Scientist: The target is the D-alanyl carrier protein of Bacillota: MREKILDILCQVCGSEEIRENPDVELYETGLLDSFGTVQLLVAIEEELHMAIPISEIDREMWATPHKIIKFIEERR

The starting nanobody, numbered sequentially along its chain, is: QVQLQESGGGLVQAGGSLRLSCAASGNSRELRLLGWYRQAPGKEREFVAAISSSGIIAYADSVKGRFTISRDNAKNTVYLQMNSLKPEDTAVYYCASYGRLYWGQGTQVTVSS

A model of the two together, with the target as the first chain:
């Protein structure tokens, strides 16, 4: 689960450094924006078979790779 | 391979409306997400709106309530209905696909006061 989510994040953000820094601030650093957020949701639907409504996305709760992984793992 | 073709730009008075289209063809994986960016002279390209093939939609705060994105999955065509246009909406509007690897040539929107 965690490794699949990291793979998706690296692809969407265009950076492998996310694996080494799961606390990086994704929106504040520009690694993720609104287009990238929709990309992530699309990839999560396909790879993890999980449809997350965009209305549930809070940029503070999705601010880092660690927080995204926690959010997804709690919805299993 | 993905091809994106924008159309519908033009000159319009403030308060007016335009409808942009982006006809997309190519790899279906890349067409799972289509969206719009815009770039005004001297500014960085900025996000406007995006829509996935499953209906996920996002808008920039500056256009919420005025612009509506929609999609015809059978035609792989995405539309941007732009209402209540303002001079600050003047830009070249670009269509982008999933991963932002493919972009159209852009369509000019000019809003006069």
């Amino acid at each position: 689960m965690r490794e699949k989510i990291l793979d998706i994040l690296c692809q969407v953000c265009g950076s492998e450094e996310i694996r080494e820094n799961p606390d990086v601030e994704l929106y504040e650093t520009g690694l993720l924006d609104s287009f990238g957020t929709v990309q992530l949701l699309v990839a999560i639907e396909e790879e993890l078979h999980m449809a997350i409504p965009i209305s549930e996305i809070d940029r503070e709760m999705w601010a880092t790779p660690h927080k995204i992984i926690k959010f997804i793992e709690e919805r299993r | 391979q993905v091809q994106l073709q924008e159309s519908g730009g033009g000159l319009v008075q403030a308060g007016g409306s335009l409808r942009l289209s982006c006809a997309a063809s190519g790899n279906s994986r890349e067409l799972r997400l289509l969206g719009w960016y815009r770039q005004a002279p001297g500014k960085e390209r900025e996000f406007v709106a995006a829509i996935s093939s499953s209906g996920i939609i996002a808008y920039a705060d500056s256009v919420k309530g005025r612009f509506t994105i929609s999609r015809d999955n059978a035609k792989n065509t995405v539309y941007l209905q732009m209402n209540s246009l303002k001079p600050e909406d003047t830009a070249v509007y670009y269509c982008a696909s999933y991963g932002r690897l493919y972009w159209g040539q852009g369509t000019q929107v000019t809003v006069s006061s």

Colleague: Every structure and binding outcome here is computed rather than measured.

Scientist: True or false: S52A+Y98F would boost the binder's affinity.

Colleague: False; predicted affinity falls sharply. In the starting binder, Ser52 in CDR2 grazes the target's Val42, while Tyr98 in CDR3 rests against its helical Gln39 and Val42. Each substitution removes a hydroxyl, but the variant cannot be placed reliably, so the cause is unclear. The starting design remains the incumbent.

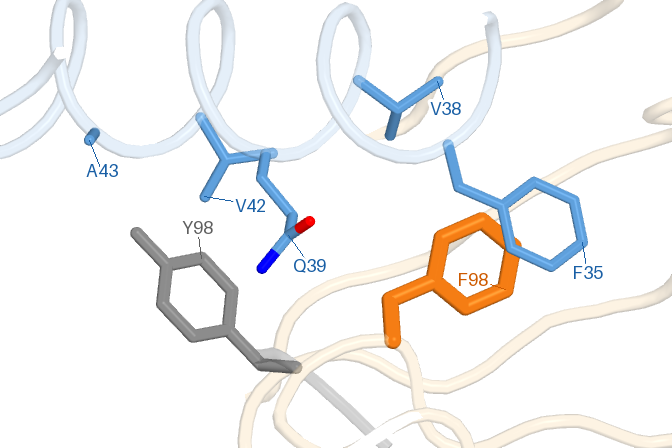
Y98F, old side chain gray and new orange, with target residues including Gln39 and Val42 in blue. These views use one predicted model apiece and draw its polar contacts as dashes; the text counts only contacts that most of the models share.

Scientist: Which way does binding move with L33V+G99N+L101Q?

Colleague: Neither way, in the prediction, so the incumbent stays. In CDR1, the smaller Val33 keeps leucine's contacts with target Phe35, Val38 and Gln39. Binder Asn99 retains glycine's backbone hydrogen bond to target Gln39 and reaches Val12 and the Gln11 backbone, while position 101 stays unengaged. Losses elsewhere, including the binder's Tyr98 packing, may offset the gains.

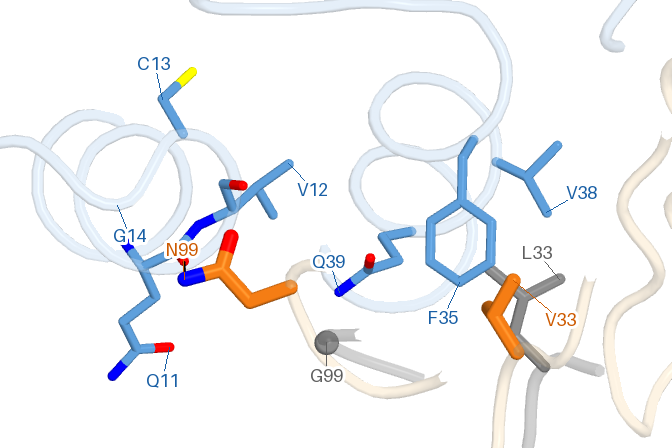
L33V and G99N with target Gln11, Val12, Phe35, Val38 and Gln39.

Scientist: Is binding worse or better with R32K+R100Q?

Colleague: Worse, as modelled. Binder Lys32 keeps the salt bridge to target Glu46 but loses arginine's packing against it and Val42. Binder Gln100 still meets target Phe35 but, being neutral, gives up the salt bridge to Asp33. Either substitution could be responsible.

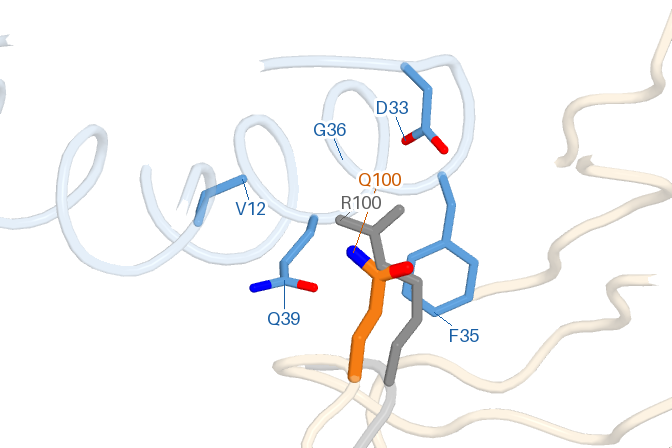
R100Q beside target Asp33 and Phe35.

Scientist: True or false: G99E+R100Y strengthens binding.

Colleague: False; predicted binding is much weaker, with no dependable placement. The incumbent's Gly99 backbone bonds to target Gln39, and its Arg100 pairs with target Asp33. Adding an acid and removing a positive charge near that aspartate may be unfavorable.

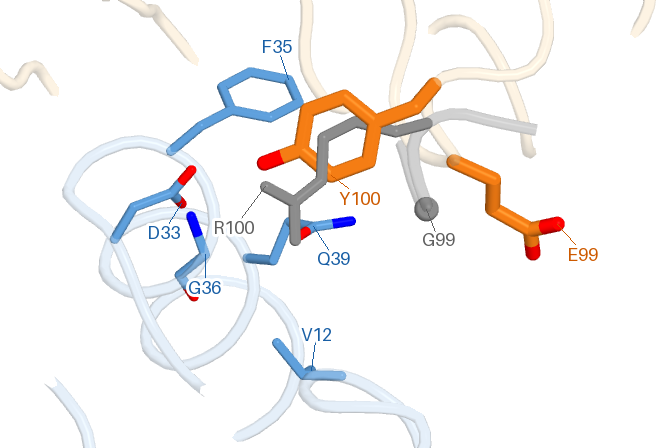
G99E and R100Y with target Asp33, Phe35 and Gln39.

Scientist: Does S54R+I57V improve complementarity?

Colleague: No, predicted binding is about the same. Binder Arg54 replaces serine's hydrogen bond to target Glu45 with packing and a salt bridge, and Val57, like isoleucine, only skims target Ile54. Binder Arg29 also pairs with target Glu46. Such pairs may barely repay the cost of shedding water. Neither substitution is kept.

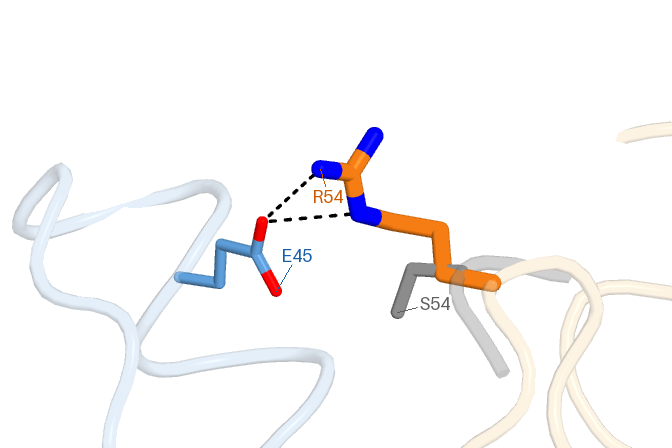
S54R beside target Glu45.

Scientist: With L33W+I57Y+Y98I, does the binder become less sticky?

Colleague: Yes, it is predicted to be far less sticky, and no credible complex emerges. Binder Leu33 and Tyr98 normally lie against the target helix around Gln39, while Ile57 is peripheral. Tryptophan may crowd that helix, though its effect isn't isolated.

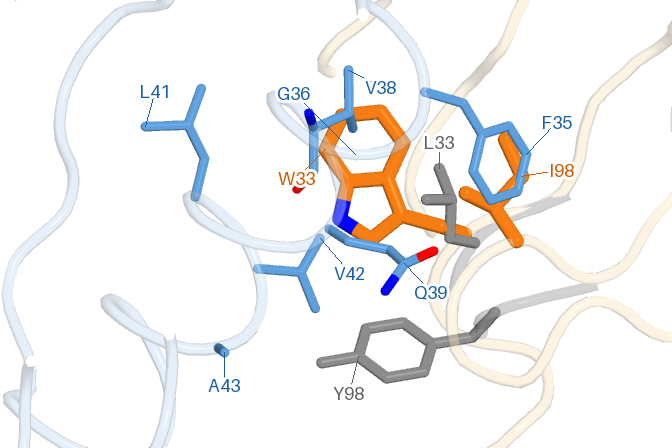
L33W and Y98I laid onto the earlier design's pose, with target Phe35, Val38, Gln39 and Val42.

Scientist: Would L33V+L34M+Y98E boost affinity?

Colleague: Yes, predicted affinity goes up, making this the incumbent. Binder Val33 preserves the packing against target Phe35, Val38 and Gln39, and Met34, like leucine, just brushes that phenylalanine. Binder Glu98 keeps tyrosine's contact with target Gln39 but not Val42. The binder's Ser54 and Gly99 also lose their hydrogen bonds to the target, so the contacts don't explain the gain.

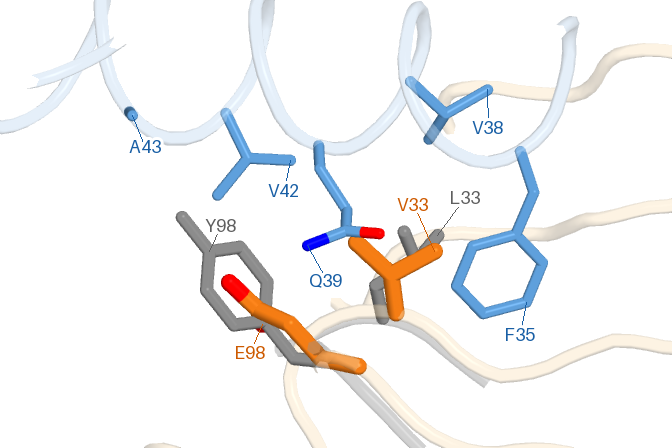
L33V and Y98E with target Phe35, Val38, Gln39 and Val42.

Scientist: In which direction does V33L+I56S+G99Q take binding?

Colleague: Steeply downward in the prediction, leaving no trustworthy arrangement. The incumbent's Ile56 covers a hydrophobic patch of target Val38, Leu41 and Ile54, which a small, polar serine would probably leave exposed. The other substitutions add bulk near target Gln39 and may contribute.

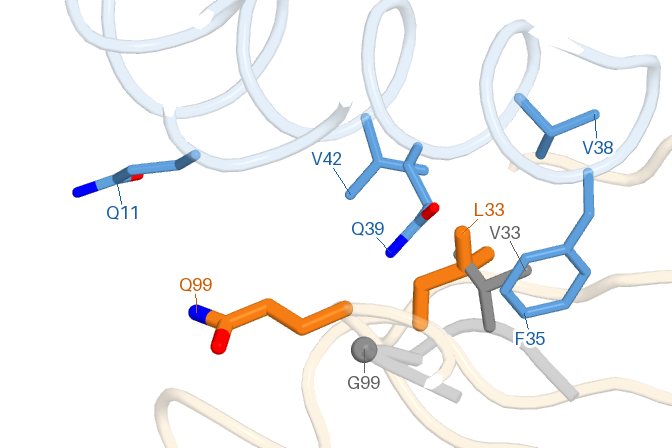
V33L and G99Q with target Gln11, Phe35, Val38 and Gln39.

Scientist: Is E98D+G99N+R100K worse or better?

Colleague: Better, as computed, and it becomes the incumbent. The binder's shorter Asp98 hydrogen-bonds to target Gln39 through both backbone and side chain, where glutamate merely leaned against it. Binder Asn99 loses glycine's faint contact, Lys100 keeps target Phe35 without the Asp33 salt bridge, and Ser52 settles against target Val42. The new hydrogen bonds plausibly help, and that salt bridge appears dispensable here.

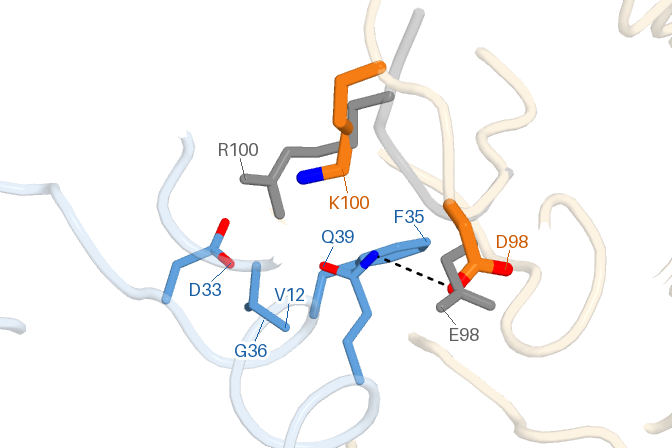
E98D and R100K with target Asp33, Phe35 and Gln39.

Scientist: True or false: V33T+S52A+D98Y strengthens binding.

Colleague: False; modelled binding gets weaker. Binder Thr33 and Ala52 keep their predecessors' contacts, but Tyr98 only grazes target Phe35 and Gln39, without aspartate's hydrogen bonds. The binder's Ala96 and Lys100 also come away from that phenylalanine. These losses may outweigh the contacts gained elsewhere.

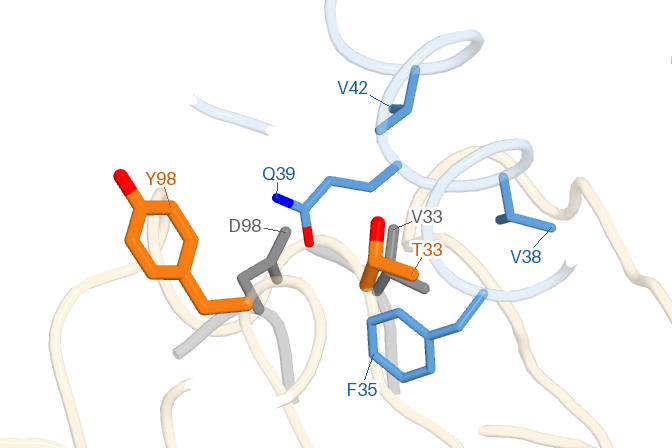
V33T and D98Y with target Phe35, Val38, Gln39 and Val42.

Scientist: Does G35H+A50V+I57E improve the fit?

Colleague: No, predicted binding worsens greatly, and the binder finds no convincing position. The incumbent's Gly35 and Ala50 both border target Phe35, so larger side chains may take the room its ring needs. Binder Glu57 also brings charge to a position that skims the target's hydrophobic Ile54.

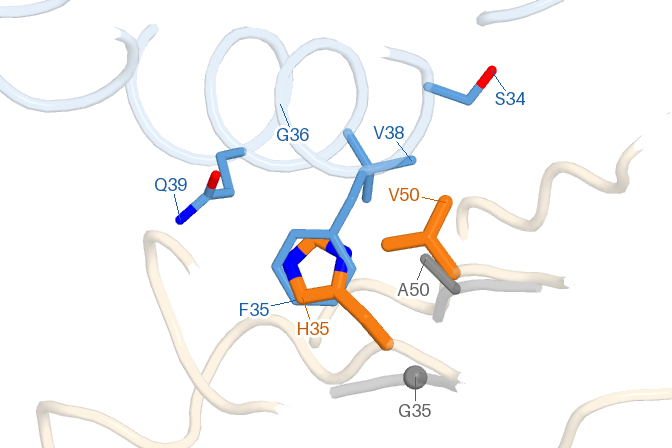
G35H and A50V laid onto the earlier design's pose, with target Ser34, Phe35 and Val38.

Scientist: Is the binder less sticky with R29F+S52N+S97R?

Colleague: Yes, much less by prediction. The incumbent's Arg29 forms a salt bridge with target Glu47, which phenylalanine cannot make. Its Ser52 touches target Val42 and its Ser97 lies near target Phe35, where larger residues might not fit. Without a reliable complex, these remain guesses.

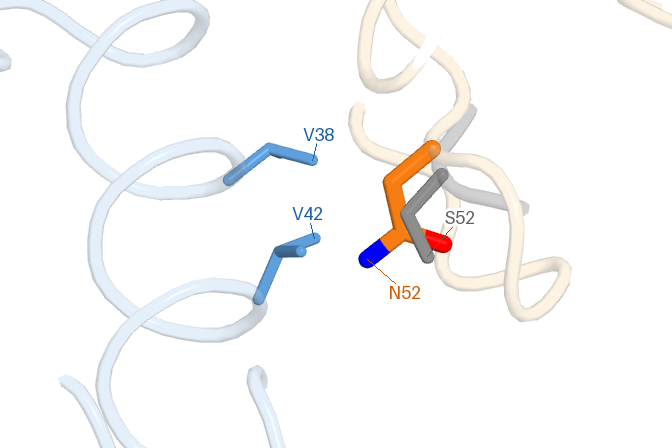
S52N beside target Val38 and Val42.

Scientist: True or false: R32N+G35L would raise affinity.

Colleague: False; predicted affinity drops a long way, and the binding mode is uncertain. Asparagine cannot reproduce the salt bridge from binder Arg32 to target Glu46. Enlarging binder Gly35 may again crowd target Phe35, although neither substitution appears alone.

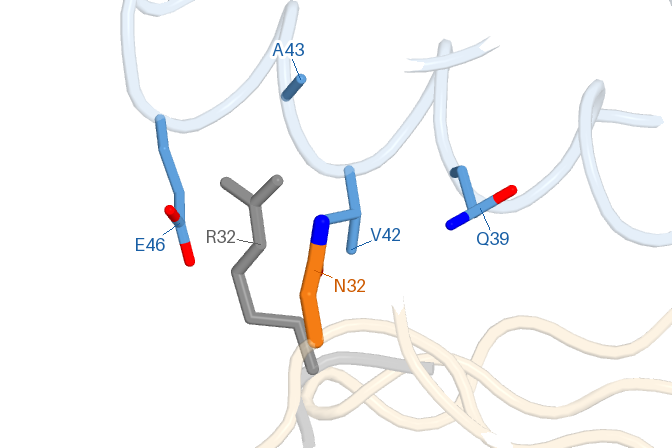
R32N laid onto the earlier design's pose, with target Val42 and Glu46.

Scientist: Which way does binding go with R32A+V33N+D98A?

Colleague: Far downward, as predicted, with no believable docking. The binder gives up the charge that pairs with target Glu46, the hydrophobic valine against target Phe35 and Val38, and the carboxylate that bonds to target Gln39. That probably loosens its hold along the whole helix.

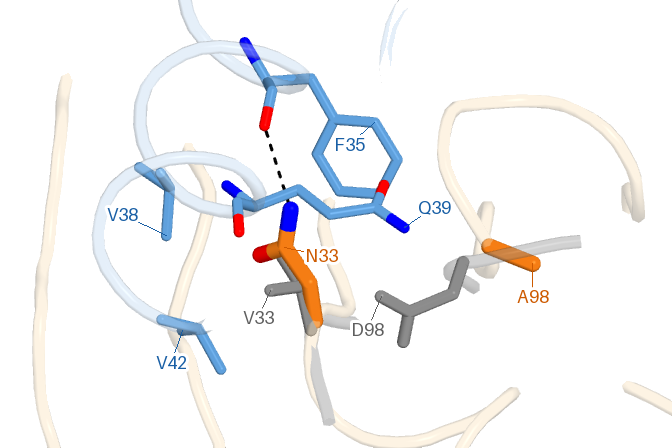
V33N and D98A with target Phe35, Val38 and Gln39.

Scientist: Is binding worse or better with R32L+D98Q+K100F?

Colleague: Far worse in the model. Binder Leu32 touches target Val42 in place of the Glu46 salt bridge. Binder Gln98 meets target Gln39 without aspartate's hydrogen bonds, and Phe100, like lysine, lies against target Phe35. Packing seems a poor replacement for those polar pairings.

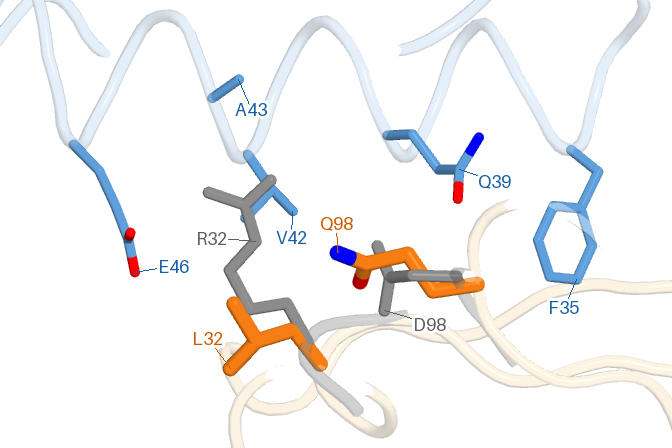
R32L and D98Q with target Gln39, Val42 and Glu46.

Scientist: True or false: R29H+V33L strengthens binding.

Colleague: False; predicted binding is far weaker. Binder His29 loses arginine's salt bridge to target Glu47. Leu33 touches the same target residues as valine, but binder Asp98 loses its bonds to target Gln39, and Ser52 leaves target Val42. The longer leucine may displace its neighbors, though histidine's share is unknown.

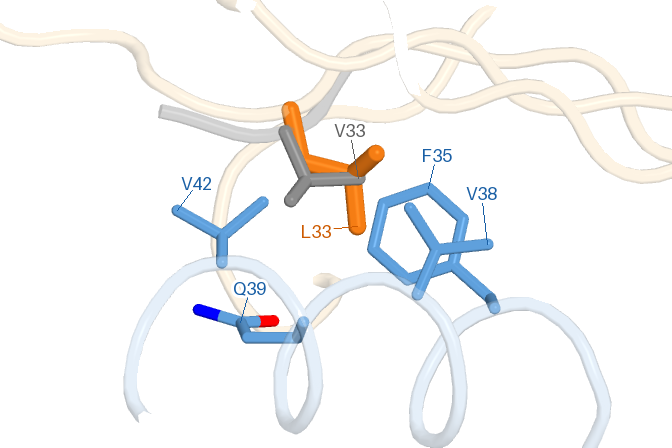
V33L with target Phe35, Val38, Gln39 and Val42.

Scientist: Does S52T+S97T improve complementarity?

Colleague: No, computed binding worsens. Binder Thr52 still meets target Val42, and Thr97 still brushes target Phe35. However, binder Ile56 parts from target Val38 and Leu41, and Asp98 loses its side-chain bond to target Gln39. The added methyl groups may shift a close fit.

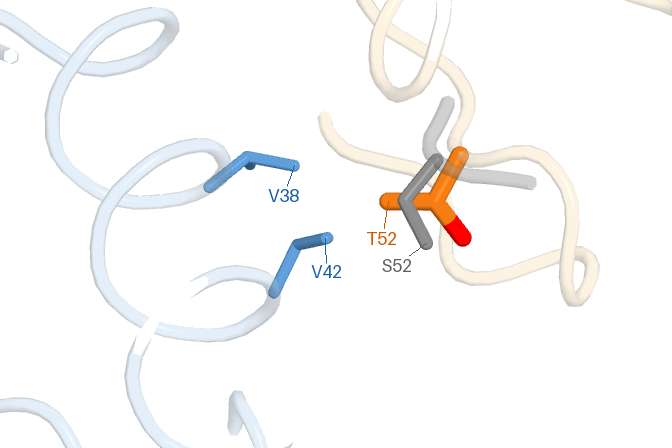
S52T beside target Val38 and Val42.

Scientist: With N99Y+L101R, does the binder become less sticky?

Colleague: No, it is predicted to be stickier and becomes the incumbent. Where binder Asn99 has no lasting contact, Tyr99 nestles among target Val12, Leu31, Leu32, Asp33, Phe35, Gly36 and Gln39. It hydrogen-bonds to the target's loop backbone from Leu31 to Asp33, and through its own backbone to Gln39. Binder Arg101, like leucine, makes no steady contact.

The binder loses its Arg29 salt bridge, Ser52 packing and Asp98 backbone bond. Tyrosine's broad ring and polar tip probably more than compensate, though the two substitutions aren't separated.

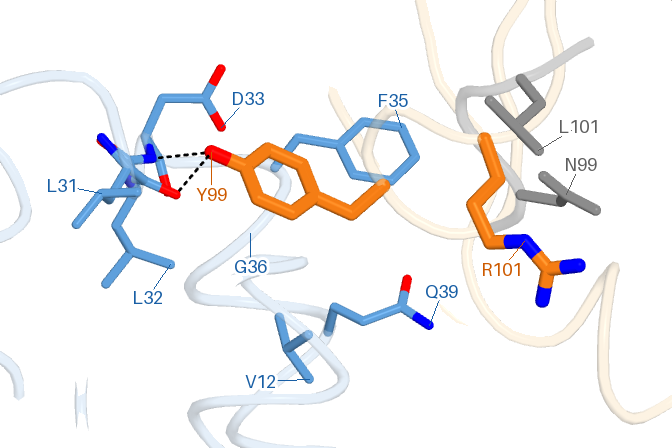
N99Y+L101R, the old binder laid onto the new pose, with target Val12, Leu31, Leu32, Asp33, Phe35 and Gln39.

Scientist: Which design is best overall?

Colleague: This incumbent, L33V+L34M+Y98D+G99Y+R100K+L101R relative to the start. Its interface is confidently modelled, and its predicted binding is far better than the starting design's: QVQLQESGGGLVQAGGSLRLSCAASGNSRELRVMGWYRQAPGKEREFVAAISSSGIIAYADSVKGRFTISRDNAKNTVYLQMNSLKPEDTAVYYCASDYKRYWGQGTQVTVSS

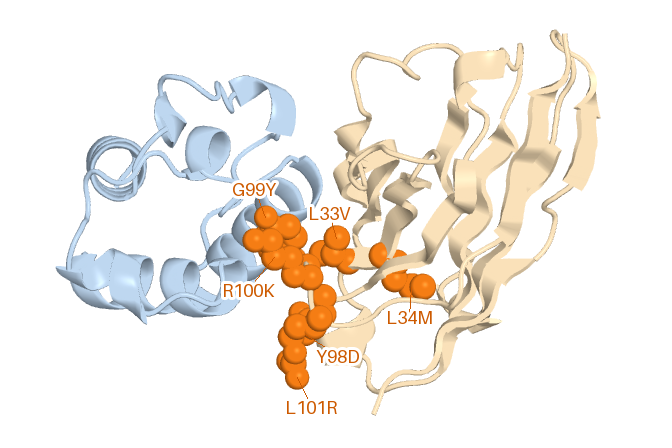
The final complex, target pale blue and binder pale orange, with side chains that differ from the start as orange spheres.

Scientist: What does this target want from a binder?

Colleague: The predictions favor a snug hydrophobic surround for target Phe35, built from binder Val33, Ala50, Ala96 and the framework aromatics Tyr37 and Phe47. Beside it, binder Ile56 covers target Val38, Leu41 and Ile54. They also favor polar anchors: binder Arg32 pairing with target Glu46, a short Asp98 bonding to target Gln39, and Tyr37 bonding to target Asp33. Binder Tyr99 fills the space beside the target's loop, and Lys100 bonds to that loop's backbone at Gly30 and Leu31.

They disfavor extra bulk at binder positions 33, 35, 50, 52 and 97, a small polar residue at 56, and replacing Arg32 or Asp98, while an added salt bridge at 54 brings no evident gain. Because the substitutions all come in groups, each single-position preference is an inference.